Mutating a minibinder against a SAM-dependent methyltransferase

The target was a SAM-dependent methyltransferase.

Target sequence: MQASRKQSWSADTYDTHARFVSDLAGAVLDWLAVQEGEQVLDLGCGDGALTTELVKAGAQVTGVDASKDLLTAARKRELDVHLMDGEALEFSNRFDAVFSNAALHWMTNPQKVIAGVHKALKPGGRFVGEFGGHGNVAAIVTAMRAVAERRGGDMALAGPWFFPSPAVYADMLEAGGFAVKRIGLFPRPTPLKTGMKEWLKLFRKPFFEQFSDQSDAVLNEVEALLAPSLKDATGAWSADYVRLRFEAIKQ

Starting minibinder: DDRERELREIFKGFNLEELLDLAEDFEAMFGSASSSSSSSSSSSSDREWARAMRKVLKEFLKEIEEKKR

In silico complex, binder last:
Amino acid sequence: MQASRKQSWSADTYDTHARFVSDLAGAVLDWLAVQEGEQVLDLGCGDGALTTELVKAGAQVTGVDASKDLLTAARKRELDVHLMDGEALEFSNRFDAVFSNAALHWMTNPQKVIAGVHKALKPGGRFVGEFGGHGNVAAIVTAMRAVAERRGGDMALAGPWFFPSPAVYADMLEAGGFAVKRIGLFPRPTPLKTGMKEWLKLFRKPFFEQFSDQSDAVLNEVEALLAPSLKDATGAWSADYVRLRFEAIKQ
Amino acid sequence: DDRERELREIFKGFNLEELLDLAEDFEAMFGSASSSSSSSSSSSSDREWARAMRKVLKEFLKEIEEKKR
Repeated sequence: MQASRKQSWSADTYDTHARFVSDLAGAVLDWLAVQEGEQVLDLGCGDGALTTELVKAGAQVTGVDASKDLLTAARKRELDVHLMDGEALEFSNRFDAVFSNAALHWMTNPQKVIAGVHKALKPGGRFVGEFGGHGNVAAIVTAMRAVAERRGGDMALAGPWFFPSPAVYADMLEAGGFAVKRIGLFPRPTPLKTGMKEWLKLFRKPFFEQFSDQSDAVLNEVEALLAPSLKDATGAWSADYVRLRFEAIKQ
Repeated sequence: DDRERELREIFKGFNLEELLDLAEDFEAMFGSASSSSSSSSSSSSDREWARAMRKVLKEFLKEIEEKKR
């Protein structure tokens, strides 16, 4: 009765969450194509959920993340993980591949990251990753910027991330000593199960706080601007996510 | 910290399905494995808010998971 459907609400919901996390990484894991016995760095490994999949595939995985709290969870999974800033990697000529999923858009000095990865790789090693790319949440950020402009707010709070185009990121990789094997943008419109208002209110709180007692009015205005683009005829909301996926070879 | 306290207060009103839905939305937007490096950007408040939310979400999901039996 451990999988009993009387508790199926939480068990079924939990299973759906696990599949969602796995499905998000499927295509970039296919691009990595890790082989048994390969030495792999998981750059921005977080709590190690995806790191575990690399180990199951037979890789010898080292994970790094800048968050002590996330690594505590990764260590409970018995993973080989280390506290390390992705902009100050401490490896040289160690890995067959460096893998990064959903982490690079937080690392605001991409040239330092690329240089550290290049040094960490063996000759002919590969850098494979996926993160937010150009156009990621573009409608949402544009609506937030437009409302901030009209209301005298700080538009920069609408979109603080590194979301490069393939052309821009390929140039950075090449300048860092890589040959780009493949790179592209992959739209990933995603249903917002909590709805657009809750998504905005929770995930973009620093933007809305600048408006003090007007925050609810600003929130409603942003949502109204988004409805023609992100709300379908059934009333379902989606986020306009876009992923940049790449594979580059150390020359 | 004050962000974590606020988020804990907010999440007390969420049931398991709502928390799991929120966690899925969070991972889709911010990534489950991502971590901010040194703060050299103009948007440190967003990183700090996202970090706090990730921490609190994991606390609530862990607590619920521990109570399942």

All structures were computed, and every statement about binding rests on those predictions rather than on measurement.

The first mutant combined A23Q, E24Q and F30S and was predicted to bind more weakly than the starting design. The binder's Phe30 had rested against the target's Trp106, Trp161 and Phe203, whereas serine reached only His105. Gln24 gave up a salt bridge to target Lys193, Gln23 made no lasting contact, and the binder shifted. Losing the aromatic ring was a plausible cause, though not an isolated one.

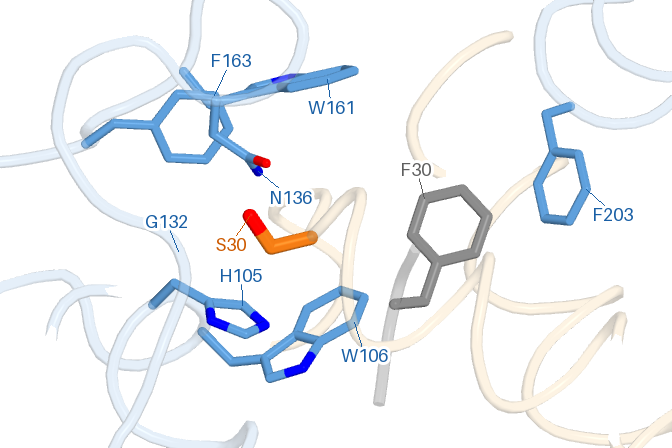
F30S near target His105, Trp106, Trp161 and Phe203, with the old side chain gray, the new one orange and target residues blue. These views use one predicted model apiece and draw its polar contacts as dashes; some don't hold up in repeat predictions, and the text doesn't count them.

With F14L, A23P, E24D and F30V, predicted binding was far weaker. The binder could not be placed reliably, so contacts offered no explanation. Proline may have disturbed the second helix, and valine is a small substitute for phenylalanine.

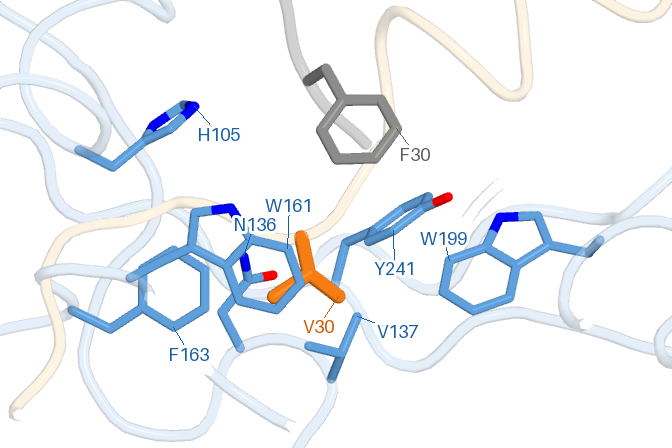
F30V laid onto the earlier design's pose, near target His105, Val137, Trp161 and Trp199.

S44G left predicted binding about the same. Neither residue at this spot in the binder's third helix made lasting contact with the target, so there was little to lose.

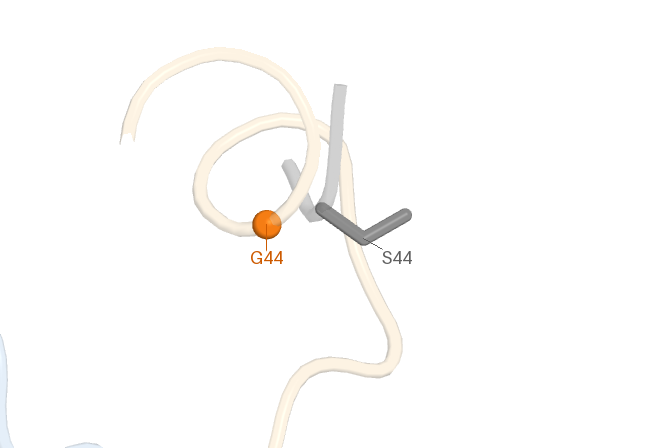
S44G, with no target residue close enough to be drawn.

R54K was also predicted to bind about as tightly as the starting design. Lysine lay against target Leu70 just as arginine had, keeping a long, positively charged side chain there.

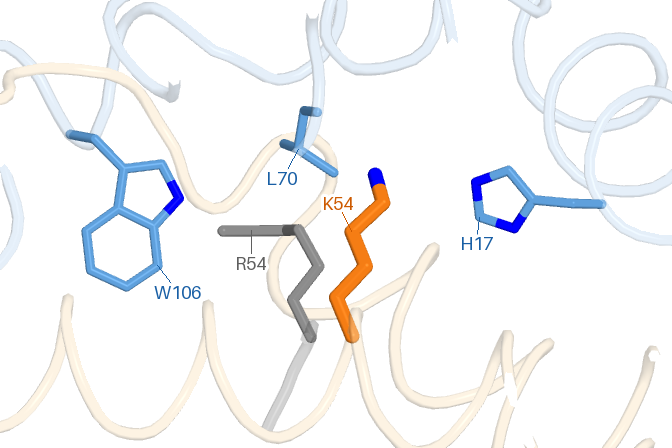
R54K beside target His17, Leu70 and Trp106.

A mutant carrying L20T, F26Y and K58S showed no real change in predicted binding. The binder's Thr20 kept the contact with target Thr13 but not Tyr14 or His17, and its Tyr26 still met target Phe203. Ser58 lost the lysine's salt bridge to target Asp47, suggesting that this charge pair was dispensable.

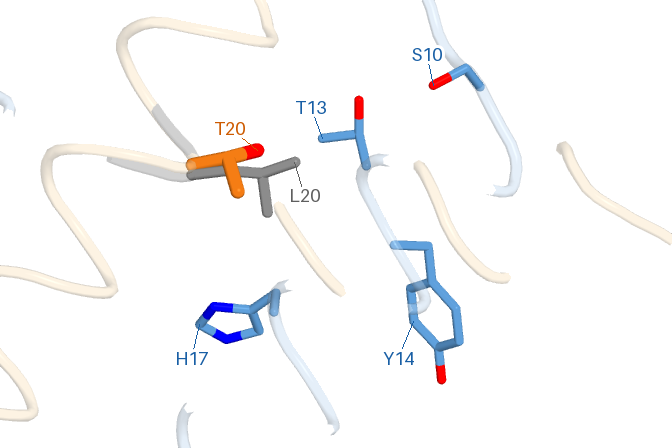
L20T near target Thr13, Tyr14 and His17.

F30E, on its own, was predicted to bind far more weakly. Glutamate only grazed the target's Trp106 and Trp161, lost Phe203, and no longer made the backbone hydrogen bonds to His105 and Trp106. This isolated the binder's Phe30 as important, probably because its ring suited an aromatic pocket where a charge is costly to bury.

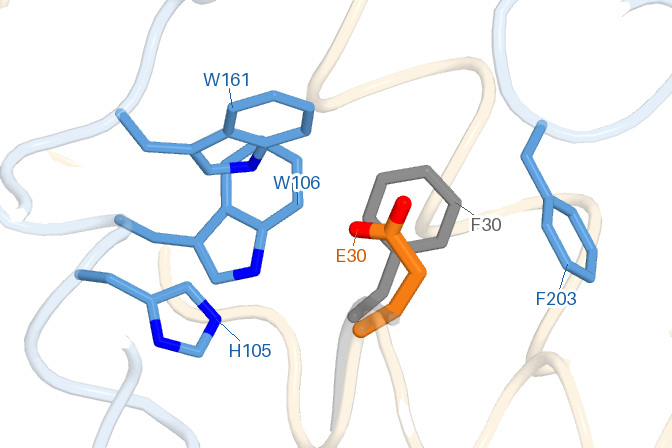
F30E among target His105, Trp106, Trp161 and Phe203.

E18T, S35D, R47S and R69K together weakened predicted binding. The binder's Arg47 had lain against target Trp106, which serine hardly reached, while Asp35 moved against that ring. Binder Phe30 also lost its backbone hydrogen bond to it. Since positions 18 and 69 had little or no target contact, the disturbance around this tryptophan seemed the likelier cause.

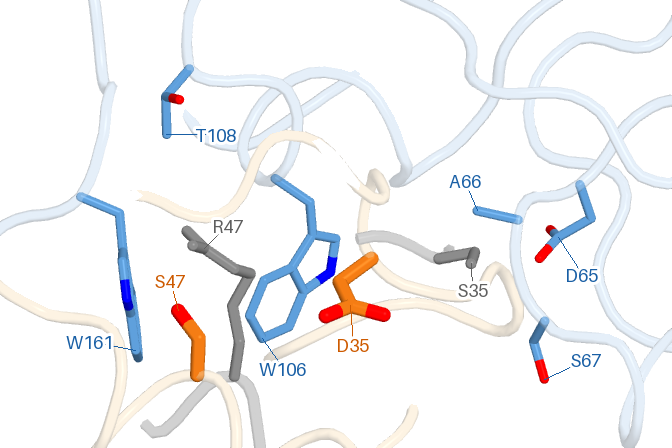
S35D and R47S near target Asp65, Ala66, Trp106 and Trp161.

The single mutation A33P was predicted to bind more tightly and gave a new best design so far. In the binder's long loop, alanine had touched target Gly44, whereas proline sat against Trp106. Neighbouring Ser32 gained a backbone hydrogen bond with target Ala102. Proline pairs well with aromatic rings and restricts the backbone, so it may have both covered the tryptophan and steadied a flexible loop.

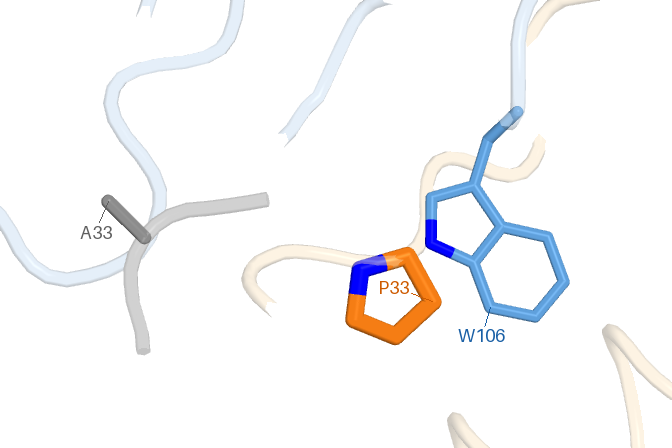
A33P beside target Trp106, with the old binder laid onto the new pose.

Adding E6D to that design made little difference to predicted binding. In the binder's first helix, the shorter aspartate lost the salt bridge to target Lys205 but also no longer sat near the like-charged Glu209. The two effects may have cancelled, or both were minor.

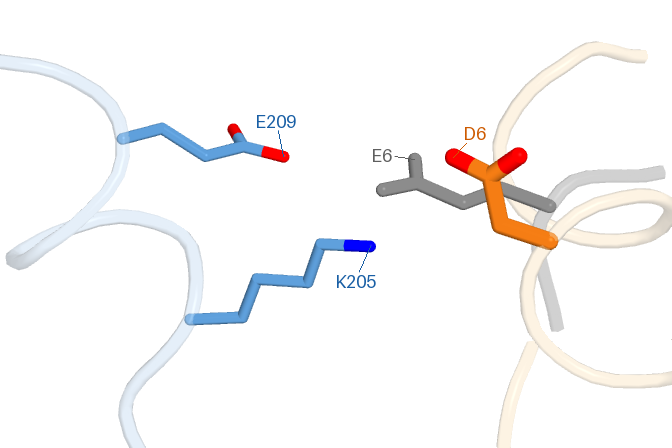
E6D near target Lys205 and Glu209.

Predicted binding was far weaker with R3Q, A28R and F30Q. The binder's Gln30 kept the backbone hydrogen bonds but lost target Trp161, hinting that those bonds could not stand in for the ring. The blame could be shared, however: Gln3 dropped a salt bridge to target Glu209, and Arg28 lost contact with Tyr241 while bringing positive charge near the target's Arg243.

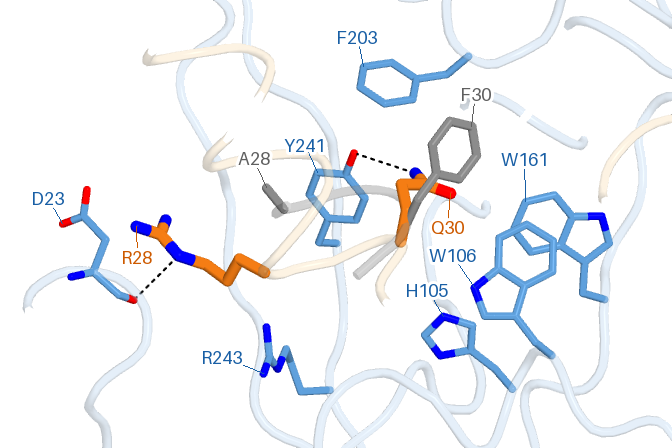
F30Q and A28R near target Trp106, Trp161, Phe203, Tyr241 and Arg243.

The mutant with S32N, R54Q and K58F was predicted to bind more tightly and became the best design so far, retaining Pro33. The binder's Asn32 kept the backbone bond to target Ala102 and added hydrogen bonds to Asp65 and the Gly44 backbone. Gln54 stayed against target Leu70, Phe58 made only glancing contacts, and both lost salt bridges to target Asp47. Better anchoring of the loop by the asparagine amide was a reasonable explanation, but no mutant tested it alone.

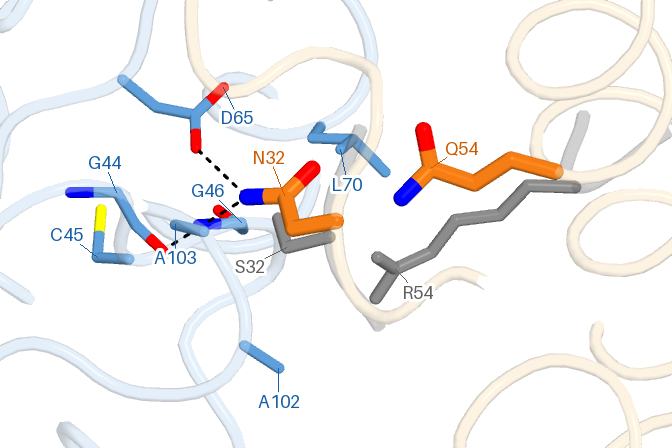
S32N and R54Q near target Gly44, Asp65, Leu70 and Ala102.

E6K, D21P, S36E and S42T gave a mutant predicted to bind more weakly than the best design so far. The binder's Lys6 swapped a salt bridge with target Lys205 for one with Glu209, Pro21 lost the bridge to target Lys193, and Thr42 made no lasting contact. In the loop, Glu36 left target Met107 and Ser35 let go of target Ala103. A loosened loop or the proline in the second helix could have been responsible.

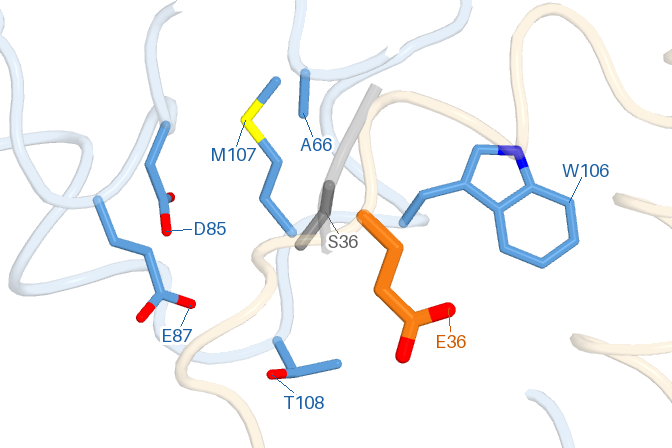
S36E near target Asp85, Glu87, Trp106 and Met107.

Next came A28L, S34G, S42P and S43L, which tightened predicted binding and were carried forward as the best design so far. The binder's Leu28 kept alanine's contacts with target Tyr241 and Arg243 and also reached Leu24 and Thr190. Leu43 met target Trp106, Pro160 and Trp161, where serine had made no lasting contact, and Pro42 settled against target Ala156. Gly34 formed backbone hydrogen bonds with target Ala66 and Ser67, perhaps through glycine's conformational freedom, although binder Asn32 lost its bond to Asp65. Covering more nonpolar surface probably helped, but the credit could not be divided.

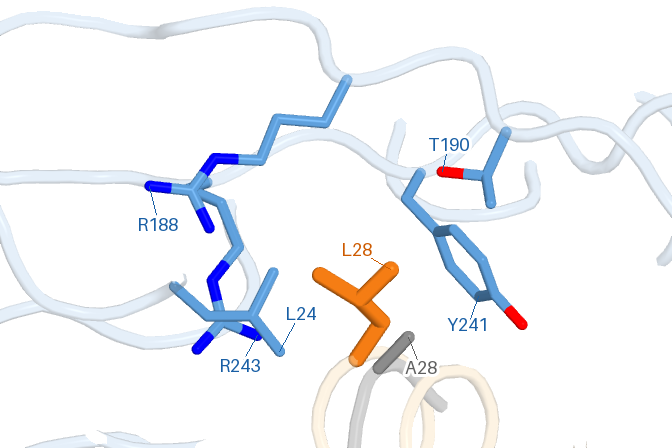
A28L near target Leu24, Thr190, Tyr241 and Arg243.

With D25H, E27L and S37R added, predicted binding was essentially unchanged. The binder's His25 reached further, to target Thr190, Leu192 and Trp199. Leu27 gained target Phe20 but lost the hydrogen bond to Asn101, and Arg37 kept only its backbone bond to target Asp85. Extra contact may have been offset by lost hydrogen bonds, and the mutations were not kept.

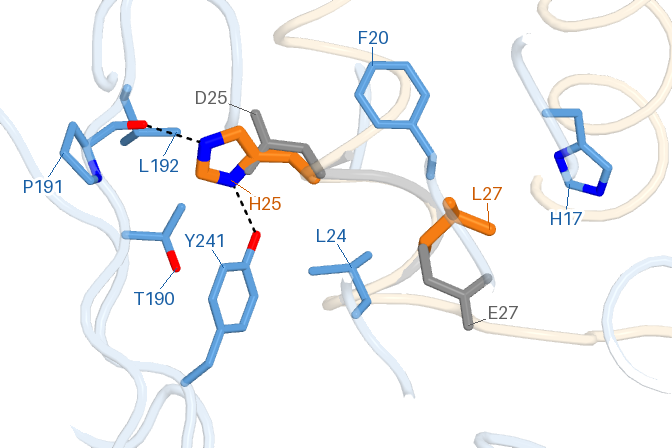
D25H and E27L near target Phe20, Leu24, Thr190, Leu192 and Tyr241.

L22F was predicted to bind about as tightly as the best design so far. Both side chains lay against the target's Leu202 and Phe203, so leucine apparently covered this hydrophobic patch well enough.

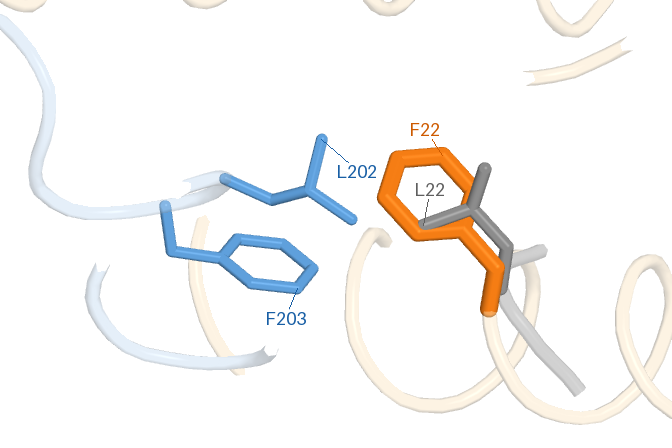
L22F beside target Leu202 and Phe203.

The combination of L28Q, M29G, F30L and P33T was predicted to bind far more weakly. The binder's Gln28 and Thr33 kept their predecessors' partners, but Gly29 abandoned the pocket that methionine had filled among target Val137, Trp161, Trp199, Phe203 and Tyr241. Leu30 retained its backbone bonds and target Trp106 yet lost Trp161 and Phe203. Hollowing out this hydrophobic centre was the likeliest cause, with neither position singled out.

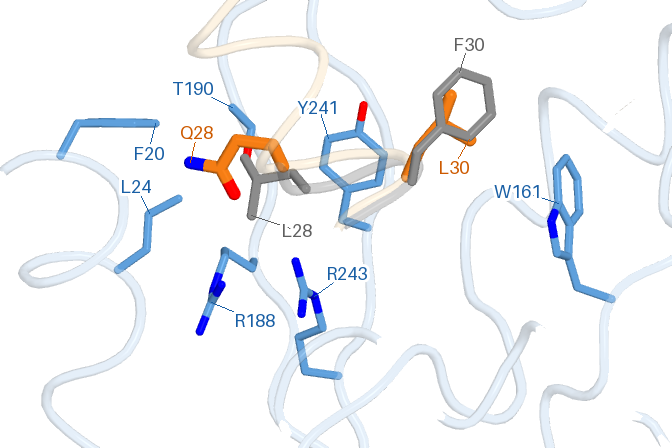
L28Q and F30L near target Leu24, Trp161, Thr190 and Tyr241.

S45R, F58Y and I64E left predicted binding much as it was. The binder's Tyr58 made firmer contact with target His17, Arg45 only brushed target Pro206, and position 64 stayed clear of the target. These positions appeared peripheral.

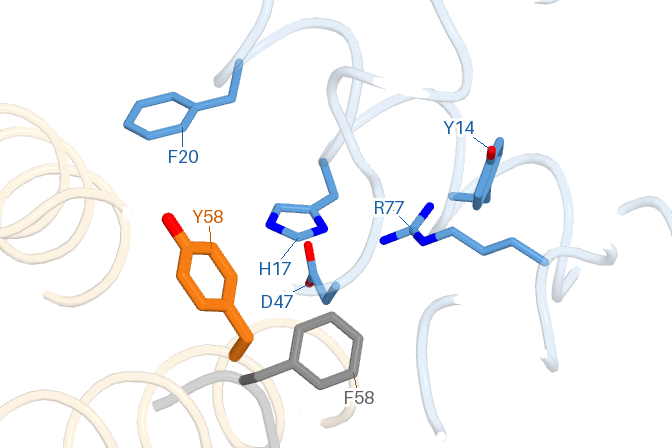
F58Y near target Tyr14, His17 and Asp47.

The best design overall carried A28L, S32N, A33P, S34G, S42P, S43L, R54Q and K58F. It was predicted to bind far more tightly than the starting design, with a confidently modelled interface.

Final sequence: DDRERELREIFKGFNLEELLDLAEDFELMFGNPGSSSSSSSPLSSDREWARAMQKVLFEFLKEIEEKKR

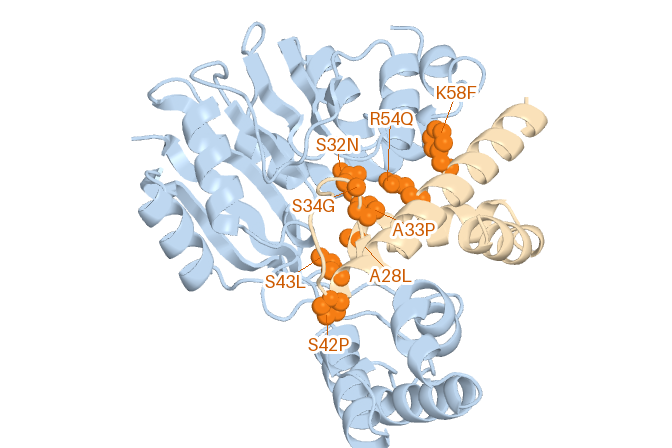
The final complex, with the target pale blue, the binder pale orange and side chains that differ from the start as orange spheres.

For this target, the predictions favored large hydrophobic side chains against its aromatic cluster of Trp106, Trp161, Trp199, Phe203 and Tyr241. Binder Phe30 had the strongest support, since every mutant replacing it was predicted to bind more weakly. Met29 filled the adjoining pocket, and leucines at 28 and 43 extended the coverage, though none was tested alone. Binder position 22 accepted either leucine or phenylalanine.

In the binder's loop, the predictions favored Pro33 against target Trp106 and, less certainly, Asn32 and Gly34 hydrogen bonding to the target's backbone. Salt bridges from binder positions 6, 54 and 58 seemed expendable. The main things to avoid were a smaller or polar residue at 30 and, on evidence from combined mutations only, glycine at 29, prolines in the second helix and acidic residues at loop positions 35 and 36.